How do you grip a surface that mixes oily side chains with exposed backbone? The first need shielding from water, while the second needs well-aligned hydrogen-bond partners. That is the problem facing a 93-residue minibinder on our target, an ABC-2 type transport system ATP-binding protein from Luteibacter. Every structure and binding outcome here is computed, and none is measured.

The target: MAELILDGVRKGYGSRCVLRDATAVLRPGVHLIEGDNGVGKSTLLSIMSGTLAPTAGRVLLDGRDMFAKRPQRRRQLAFVPAEPTFFEGVTVSSALQLYLSLQGVRCVADPLDVADPFGLHQVSEFRFGDLSLGWRKRVLLHMALVTVAEFIVLDEPTVGLDQDAVRVLVELIRTQSVDRLIVLTCHEPSVLARAEPRRHQLESQPGGSILRS

The starting binder, our first working design: RFRLVAEDEDLAEKIKDFLNIILPSYELKVRSFKEDGVQRSYLEIEDVDDDVLSEIVKIFKKNGDGDGGSPDIKVYRVVGDEAVEYDILILLR

Predicted starting complex, target first:
């Protein structure tokens, strides 16, 4: 059962302190990180996901320090950043096949036979360079949410999605959160109402932002 | 551990960002070295087996621009201070 502990997390860049103190215990369910633009939300989510090391403090996932000296492959984590980079020449089907292979699934004829909540079969043979931002986001969100990941971090996942895709996303967040930890940001929190997220405020303070739960 | 050498820093950064979606790691960073006066970029990947490495290589070799413009990557197995080029044709089978 995934539990994330932030213990005195600080992040600075030279003399600039972005996060002064992020301390919280996040248990399975849906967690919404709120705050003004520029307060450090993406920085905090990158630290939570294990892609950015904090300057001080600790990040523990199930009691284990995510930044211990011995790196561990974290197959049970997924992270969708706000502005993801895409390989424009890669097809949707190939990206999904790689993801399934990383999950230990072999000889899958059609990656979407199990589930296709975003309708990706319509674009499976398209290259990412031929897709709108909305379709690119649907692919990445499918990879993060329609999987075995127990800890999922989503930075502004609704940006680029039409109304129908947002409805699908919210339903996935709601249904996939039962025994999973989902942390996200969203400019329009009301769209998440059905998921009943626990809210955390990242507040700008002198000397850097602090996380209030 | 393995070293994936990409033809330029932009490609290496794209590989890093894609892998961090499904294999997030703070240790996955783009680094540089010079080979015969040419600057190259690479990633080091730890704790993956040959099957996972094969799938990573396939996505970057197989899904190039379709006219044979597949990204030019080379894979090295690193043991201690030595790096030996890995035969990626075996990995692609």
């Amino acid at each position: 059962m995934a539990e994330l502990i932030l213990d005195g997390v600080r992040k600075g860049y030279g003399s600039r302190c972005v996060l002064r103190d992020a301390t919280a215990v996040l248990r399975p369910g849906v967690h919404l990180i709120e705050g003004d633009n520029g307060v450090g939300k993406s920085t905090l989510l990158s630290i939570m996901s294990g892609t950015l090391a904090p300057t001080a403090g600790r990040v523990l996932l199930d009691g284990r320090d995510m930044f211990a000296k011995r790196p561990q492959r974290r197959r049970q984590l997924a992270f969708v950043p706000a502005e993801p980079t895409f390989f424009e020449g890669v097809t949707v089907s190939s990206a999904l096949q790689l993801y399934l292979s990383l999950q230990g699934v072999r000889c899958v004829a059609d990656p979407l036979d199990v589930a296709d909540p975003f309708g990706l079969h319509q674009v499976s043979e398209f290259r990412f360079g031929d897709l709108s931002l909305g379709w690119r986001k649907r692919v990445l969100l499918h990879m993060a949410l329609v999987t075995v990941a127990e800890f999922i971090v989503l930075d502004e996942p609704t940006v680029g999605l039409d109304q129908d895709a947002v409805r699908v996303l919210v339903e996935l967040i709601r249904t996939q959160s039962v025994d999973r930890l989902i942390v996200l940001t969203c400019h329009e929190p009301s769209v998440l109402a059905r998921a009943e997220p626990r809210r955390h405020q990242l507040e700008s303070q002198p000397g850097g932002s602090i996380l209030r739960s | 551990r393995f070293r994936l050498v990409a033809e330029d820093e932009d490609l290496a950064e794209k590989i890093k960002d894609f892998l961090n979606i499904i294999l997030p790691s703070y240790e996955l960073k783009v680094r540089s070295f010079k080979e015969d006066g040419v600057q190259r970029s690479y990633l080091e990947i730890e704790d993956v087996d040959d099957d996972v490495l094969s799938e990573i290589v396939k996505i970057f070799k197989k899904n190039g621009d379709g006219d044979g413009g597949s990204p030019d990557i080379k894979v090295y197995r690193v043991v201690g201070d030595e790096a030996v080029e890995y035969d990626i044709l075996i990995l692609l089978r």

## Candidate 1

We begin with Y26W+V52W+G64D. The binder's loop residue Y26 touches target F67 and hydrogen-bonds to G50, backbone to backbone. In helix 2, V52 meets target L102, while G64 has no steady partner.

Checked in silico, it looks like a wash, so we keep the start. The variant cannot be placed reliably, leaving its contacts unknown.

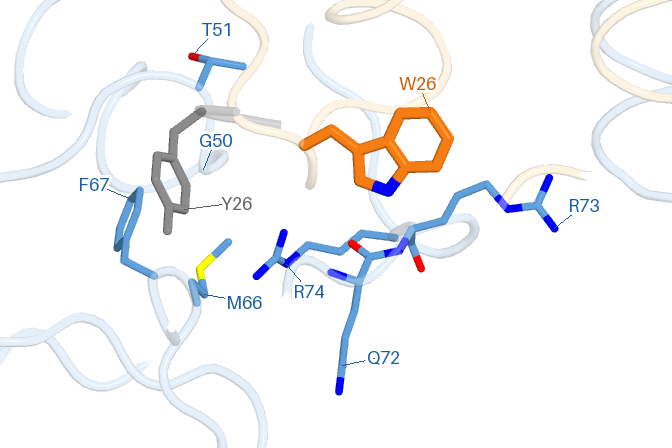
Y26W overlaid on the earlier pose, old side chain gray and new orange, with target G50, F67 and R73 in blue. Each close-up shows one of several predicted models, with close polar atoms joined by dashes; a bond that most other predictions lack is treated as absent in the text.

## Candidate 2

Next is D17P+E55D+D65T. D17, in helix 1, hydrogen-bonds to target T85. In helix 2, E55 rests against target L98 and S101, and D65 grazes target R127.

Predicted binding is impaired. No trustworthy pose emerges; proline may disturb helix 1, but its effect isn't isolated.

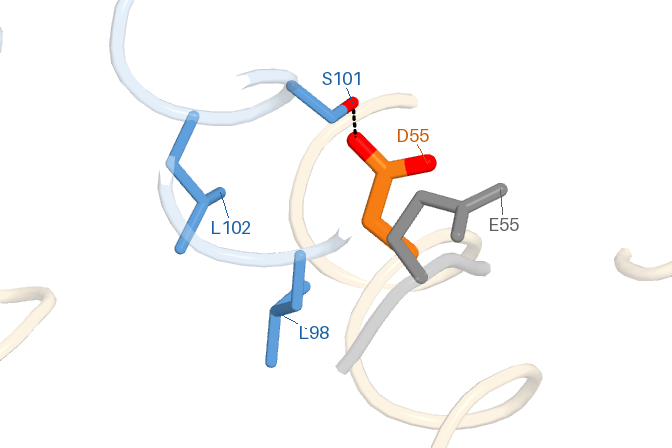
E55D beside target L98, S101 and L102.

## Candidate 3

Now I22L+L23M+K62E. I22 ends helix 1 against target Y99, L102 and M143, and the adjoining loop's L23 shares L102. K62, in helix 2, has no steady contact.

Affinity is estimated to be higher than the working design's, so all three mutations stay. L22 keeps its partners and adds target L98, which binder I56 now also meets. M23 retains target L102, and E62 remains unengaged. Fuller hydrophobic packing may explain the gain, though no single mutation can claim it.

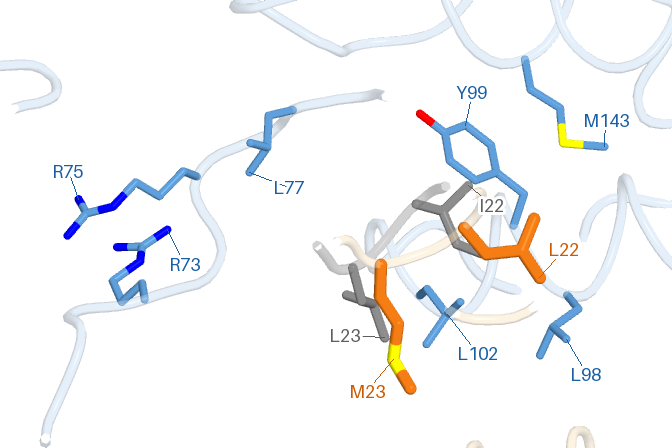
I22L+L23M among target L98, Y99, L102 and M143.

## Candidate 4

I21L alters a helix 1 residue lying against target P81 and L140.

With it in place, modelled binding rises, and we carry it forward. Leucine additionally reaches target P84, although some other helix 1 contacts lapse. Moving the branch farther from the backbone probably suits this nonpolar patch.

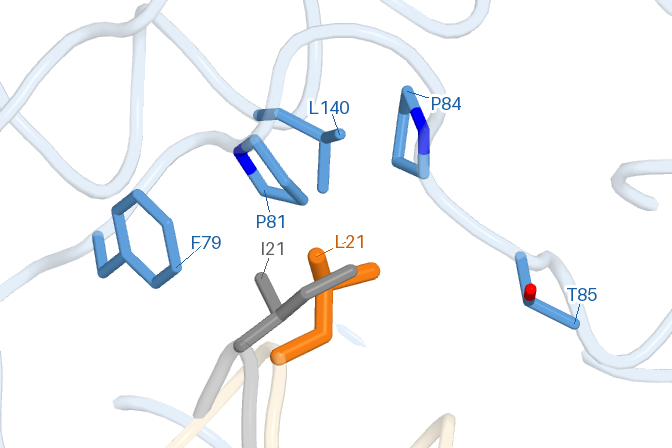
I21L with target P81, P84 and L140.

## Candidate 5

Consider S25G+I59L+G64A+D72G. Loop residue S25 grazes target G50. In helix 2, I59 meets target V90 and L98, and G64 brushes target F87. D72, in a loop, has no steady partner.

This variant wins on predicted affinity and becomes the working design. G25 bonds to the backbone of target S49, L59 keeps the same partners, and A64 and G72 make no lasting contact. Binder L22 gains a backbone hydrogen bond to target Q103. Glycine's flexibility may help the loop settle, but the credit belongs to the group.

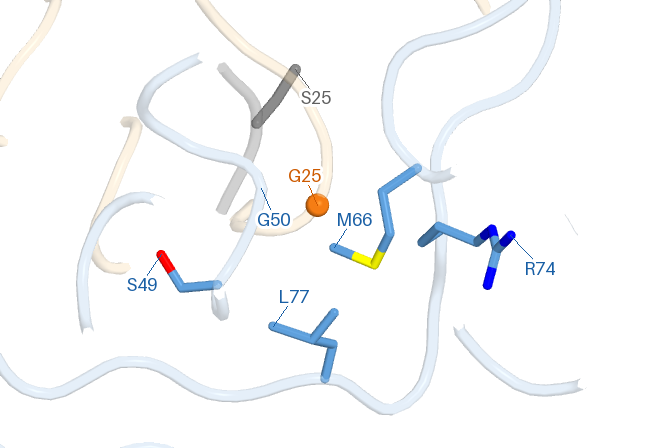
S25G near target S49 and G50, with the old binder overlaid on the new pose.

## Candidate 6

L11Q changes a helix 1 leucine resting on target F87.

We'd expect much weaker binding than the working design's. Glutamine finds no steady contact, and binder L22 and Y26 lose backbone hydrogen bonds. A polar amide is probably poor cover for that aromatic ring.

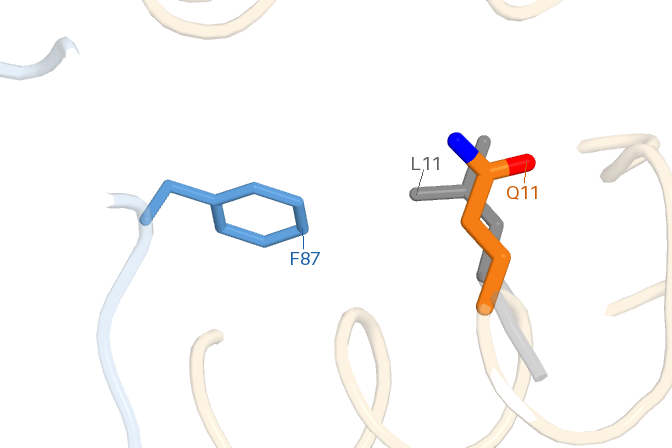
L11Q beside target F87.

## Candidate 7

Take Y26M+E27R+E46G+L59M. Y26 and E27 both bond to the backbone of target G50; the tyrosine also touches target R73, and the glutamate target T51 through A53. Loop residue E46 skims target R70, P71 and R73, while L59 covers target V90 and L98.

In silico, this looks like a major downgrade. The G50 bonds vanish: M26 merely grazes target L102, and R27 turns to target A68 and K69. G46 is unengaged, and M59 keeps its partners. A displaced loop is a plausible cause, though we can't single out a mutation.

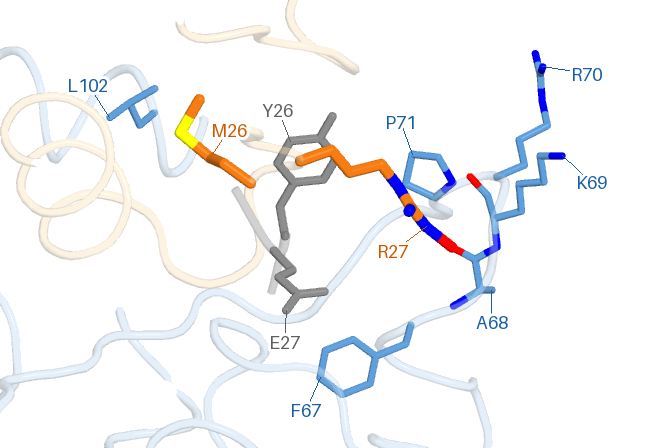
Y26M+E27R with target A68, K69 and L102, the old binder overlaid on the new pose.

## Candidate 8

V48F enlarges a loop residue lightly touching target R73 and L102.

Computed binding is impaired. Phenylalanine settles against L102, but binder Y26 and E27 lose their bonds to target G50. The extra bulk may push their loop out of position.

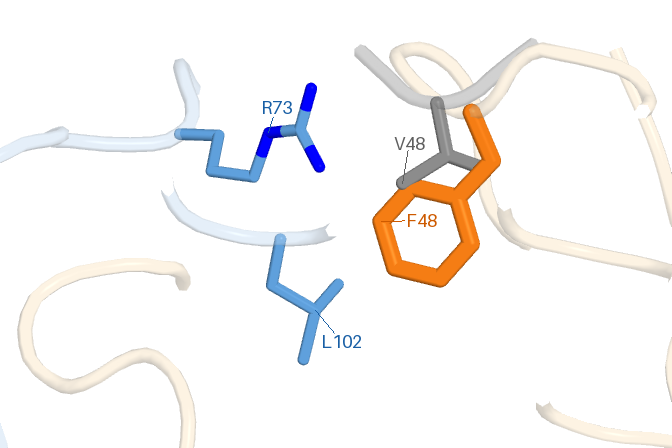
V48F with target R73 and L102.

## Candidate 9

L22S returns to the end of helix 1, where leucine contacts target L98, Y99, L102 and M143.

Estimated affinity is far below the working design's. Serine keeps target Y99, L102 and the backbone bond to Q103, but loses L98 and M143. It is probably too small and polar for this hydrophobic cluster.

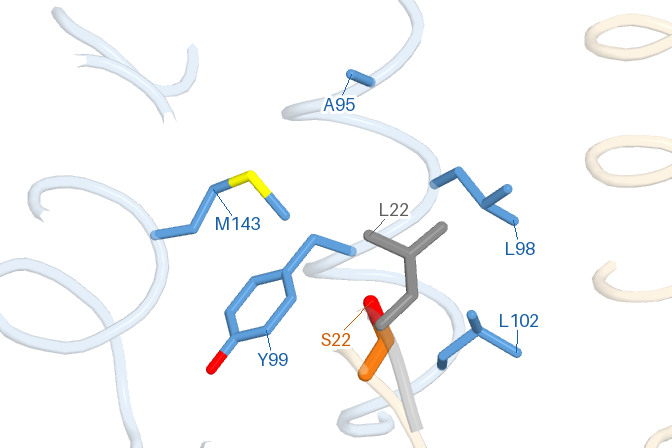
L22S among target L98, Y99, L102 and M143.

## Candidate 10

G25N adds a side chain where the binder's loop bonds to the backbone of target S49.

With it in place, predicted binding falls sharply. Asparagine only brushes S49 and nearby residues. Binder Y26 gains a hydrogen bond to target R74, but the loop's bonds to target G50 disappear. The loop likely needs a conformation, or a closeness, that glycine best allows.

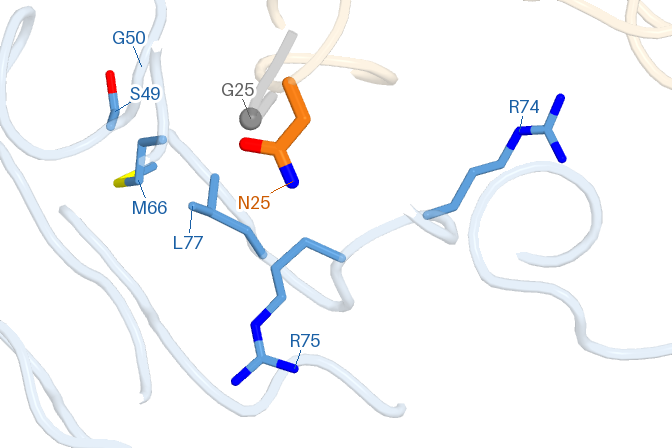
G25N near target S49, G50 and R74.

## Candidate 11

Now K14R+D51S+E55A+L59Y. K14, in helix 1, lies against target T85 and F87. In helix 2, D51 grazes target R106, E55 hydrogen-bonds to target S101, and L59 meets target V90 and L98.

The variant loses heavily on predicted affinity. R14 keeps only target F87, which Y59 now also reaches, while S51 and A55 make just glancing contacts. Binder D47 loses backbone bonds to target R73 and R75. Lost hydrogen bonds and tyrosine's bulk could both contribute.

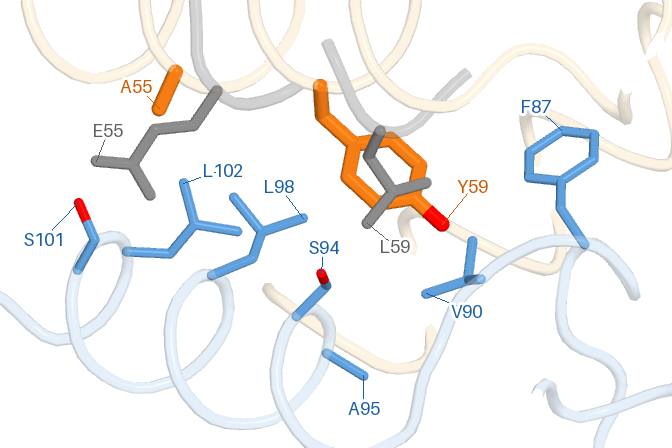
E55A+L59Y with target F87, V90, L98 and S101.

## Candidate 12

V52L lengthens a helix 2 side chain touching target S101 and L102.

We'd expect stronger binding, so this becomes the working design. Leucine has the same partners, so the contacts don't explain the gain. It may fit more snugly, or help because it favors helices more than valine does.

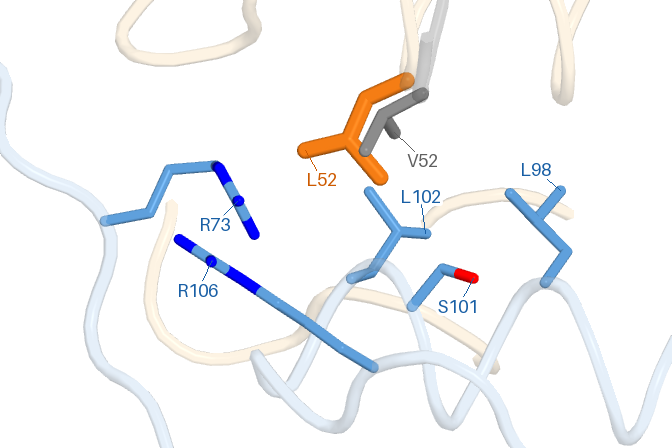
V52L beside target S101 and L102.

## Candidate 13

E27D shortens a loop residue that lies against target T51, L52, A53 and F67 and bonds to the backbones of G50 and A53.

Checked computationally, it looks like a large downgrade. Aspartate only skims target G50 and T51, and binder Y26 loses its G50 bond too. The charge is unchanged, so reach is probably what matters.

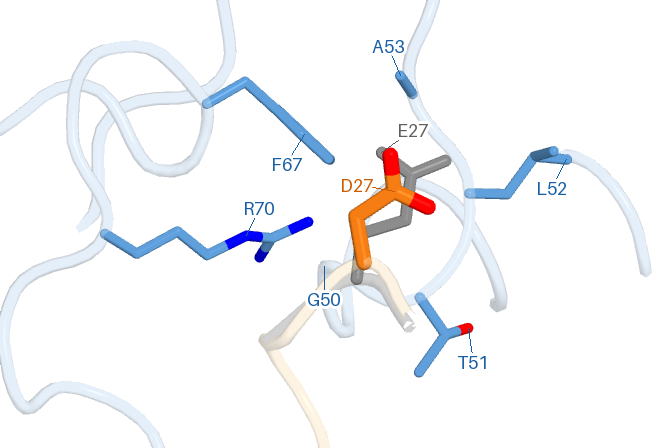
E27D near target G50, T51, A53 and F67.

## Candidate 14

Here is L11I+K14P+M23Q+L52F. In helix 1, L11 and K14 share target F87, and the lysine also meets target T85. The binder's M23 and L52 share target L102, with the leucine also on target S101.

Predicted binding is severely impaired. Without a dependable pose, we can only suspect causes, such as proline within a helix or glutamine at a hydrophobic contact.

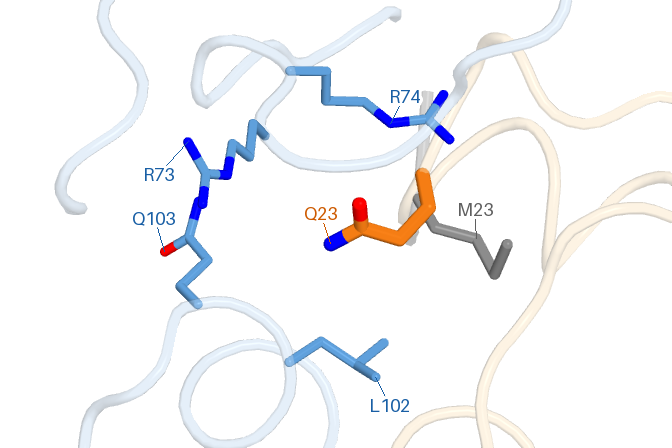
M23Q near target L102 and Q103.

## Candidate 15

N20A trims a helix 1 residue resting on target T51.

With alanine there, modelled binding falls steeply. That contact disappears, along with backbone bonds from binder L22 to target Q103 and binder Y26 to target G50. Asparagine may help position the nearby loop.

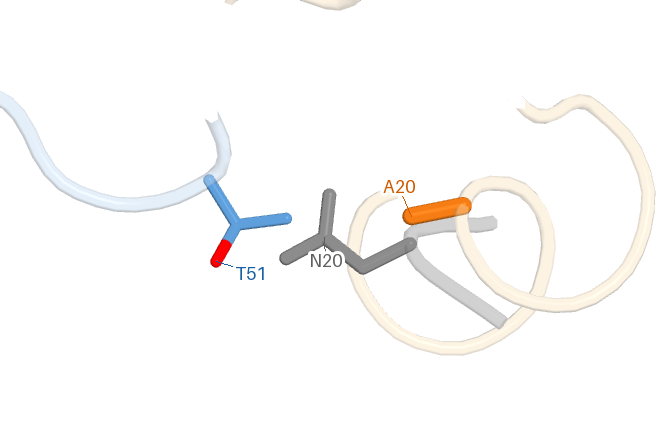
N20A beside target T51.

## What this target wants

The best design is candidate 12, predicted to bind far better than the start. It carries I21L+I22L+L23M+S25G+V52L+I59L+K62E+G64A+D72G.

Its sequence: RFRLVAEDEDLAEKIKDFLNLLMPGYELKVRSFKEDGVQRSYLEIEDVDDDLLSEIVKLFKENADGDGGSPGIKVYRVVGDEAVEYDILILLR

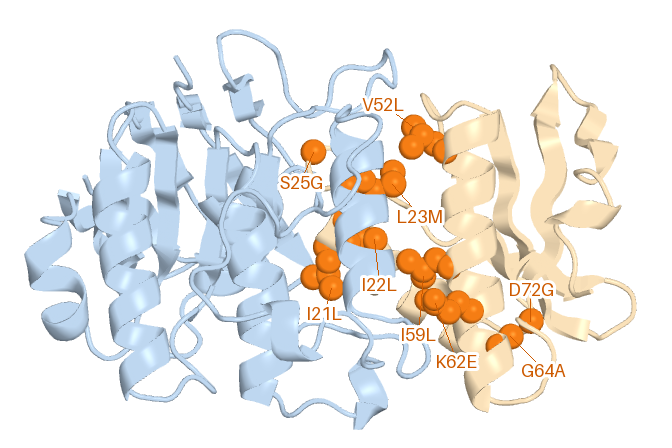
The final complex, target pale blue and binder pale orange, with side chains changed from the start as orange spheres.

The predictions favor leucines on the target's nonpolar patches: binder position 11 on F87, 21 on P81, P84 and L140, 22 on L98 and M143, and 52 on L102. Binder M23 and L59 extend that cover, though neither is tested alone.

They also favor a binder loop held against the backbone of target S49 and G50, with glycine at 25, glutamate's full length at 27, and asparagine nearby at 20. They argue against polar replacements at binder positions 11 and 22, a side chain like asparagine at 25, shortening at 20 or 27, and aromatic bulk at 48. In these models, a new contact does not make up for unseating that loop.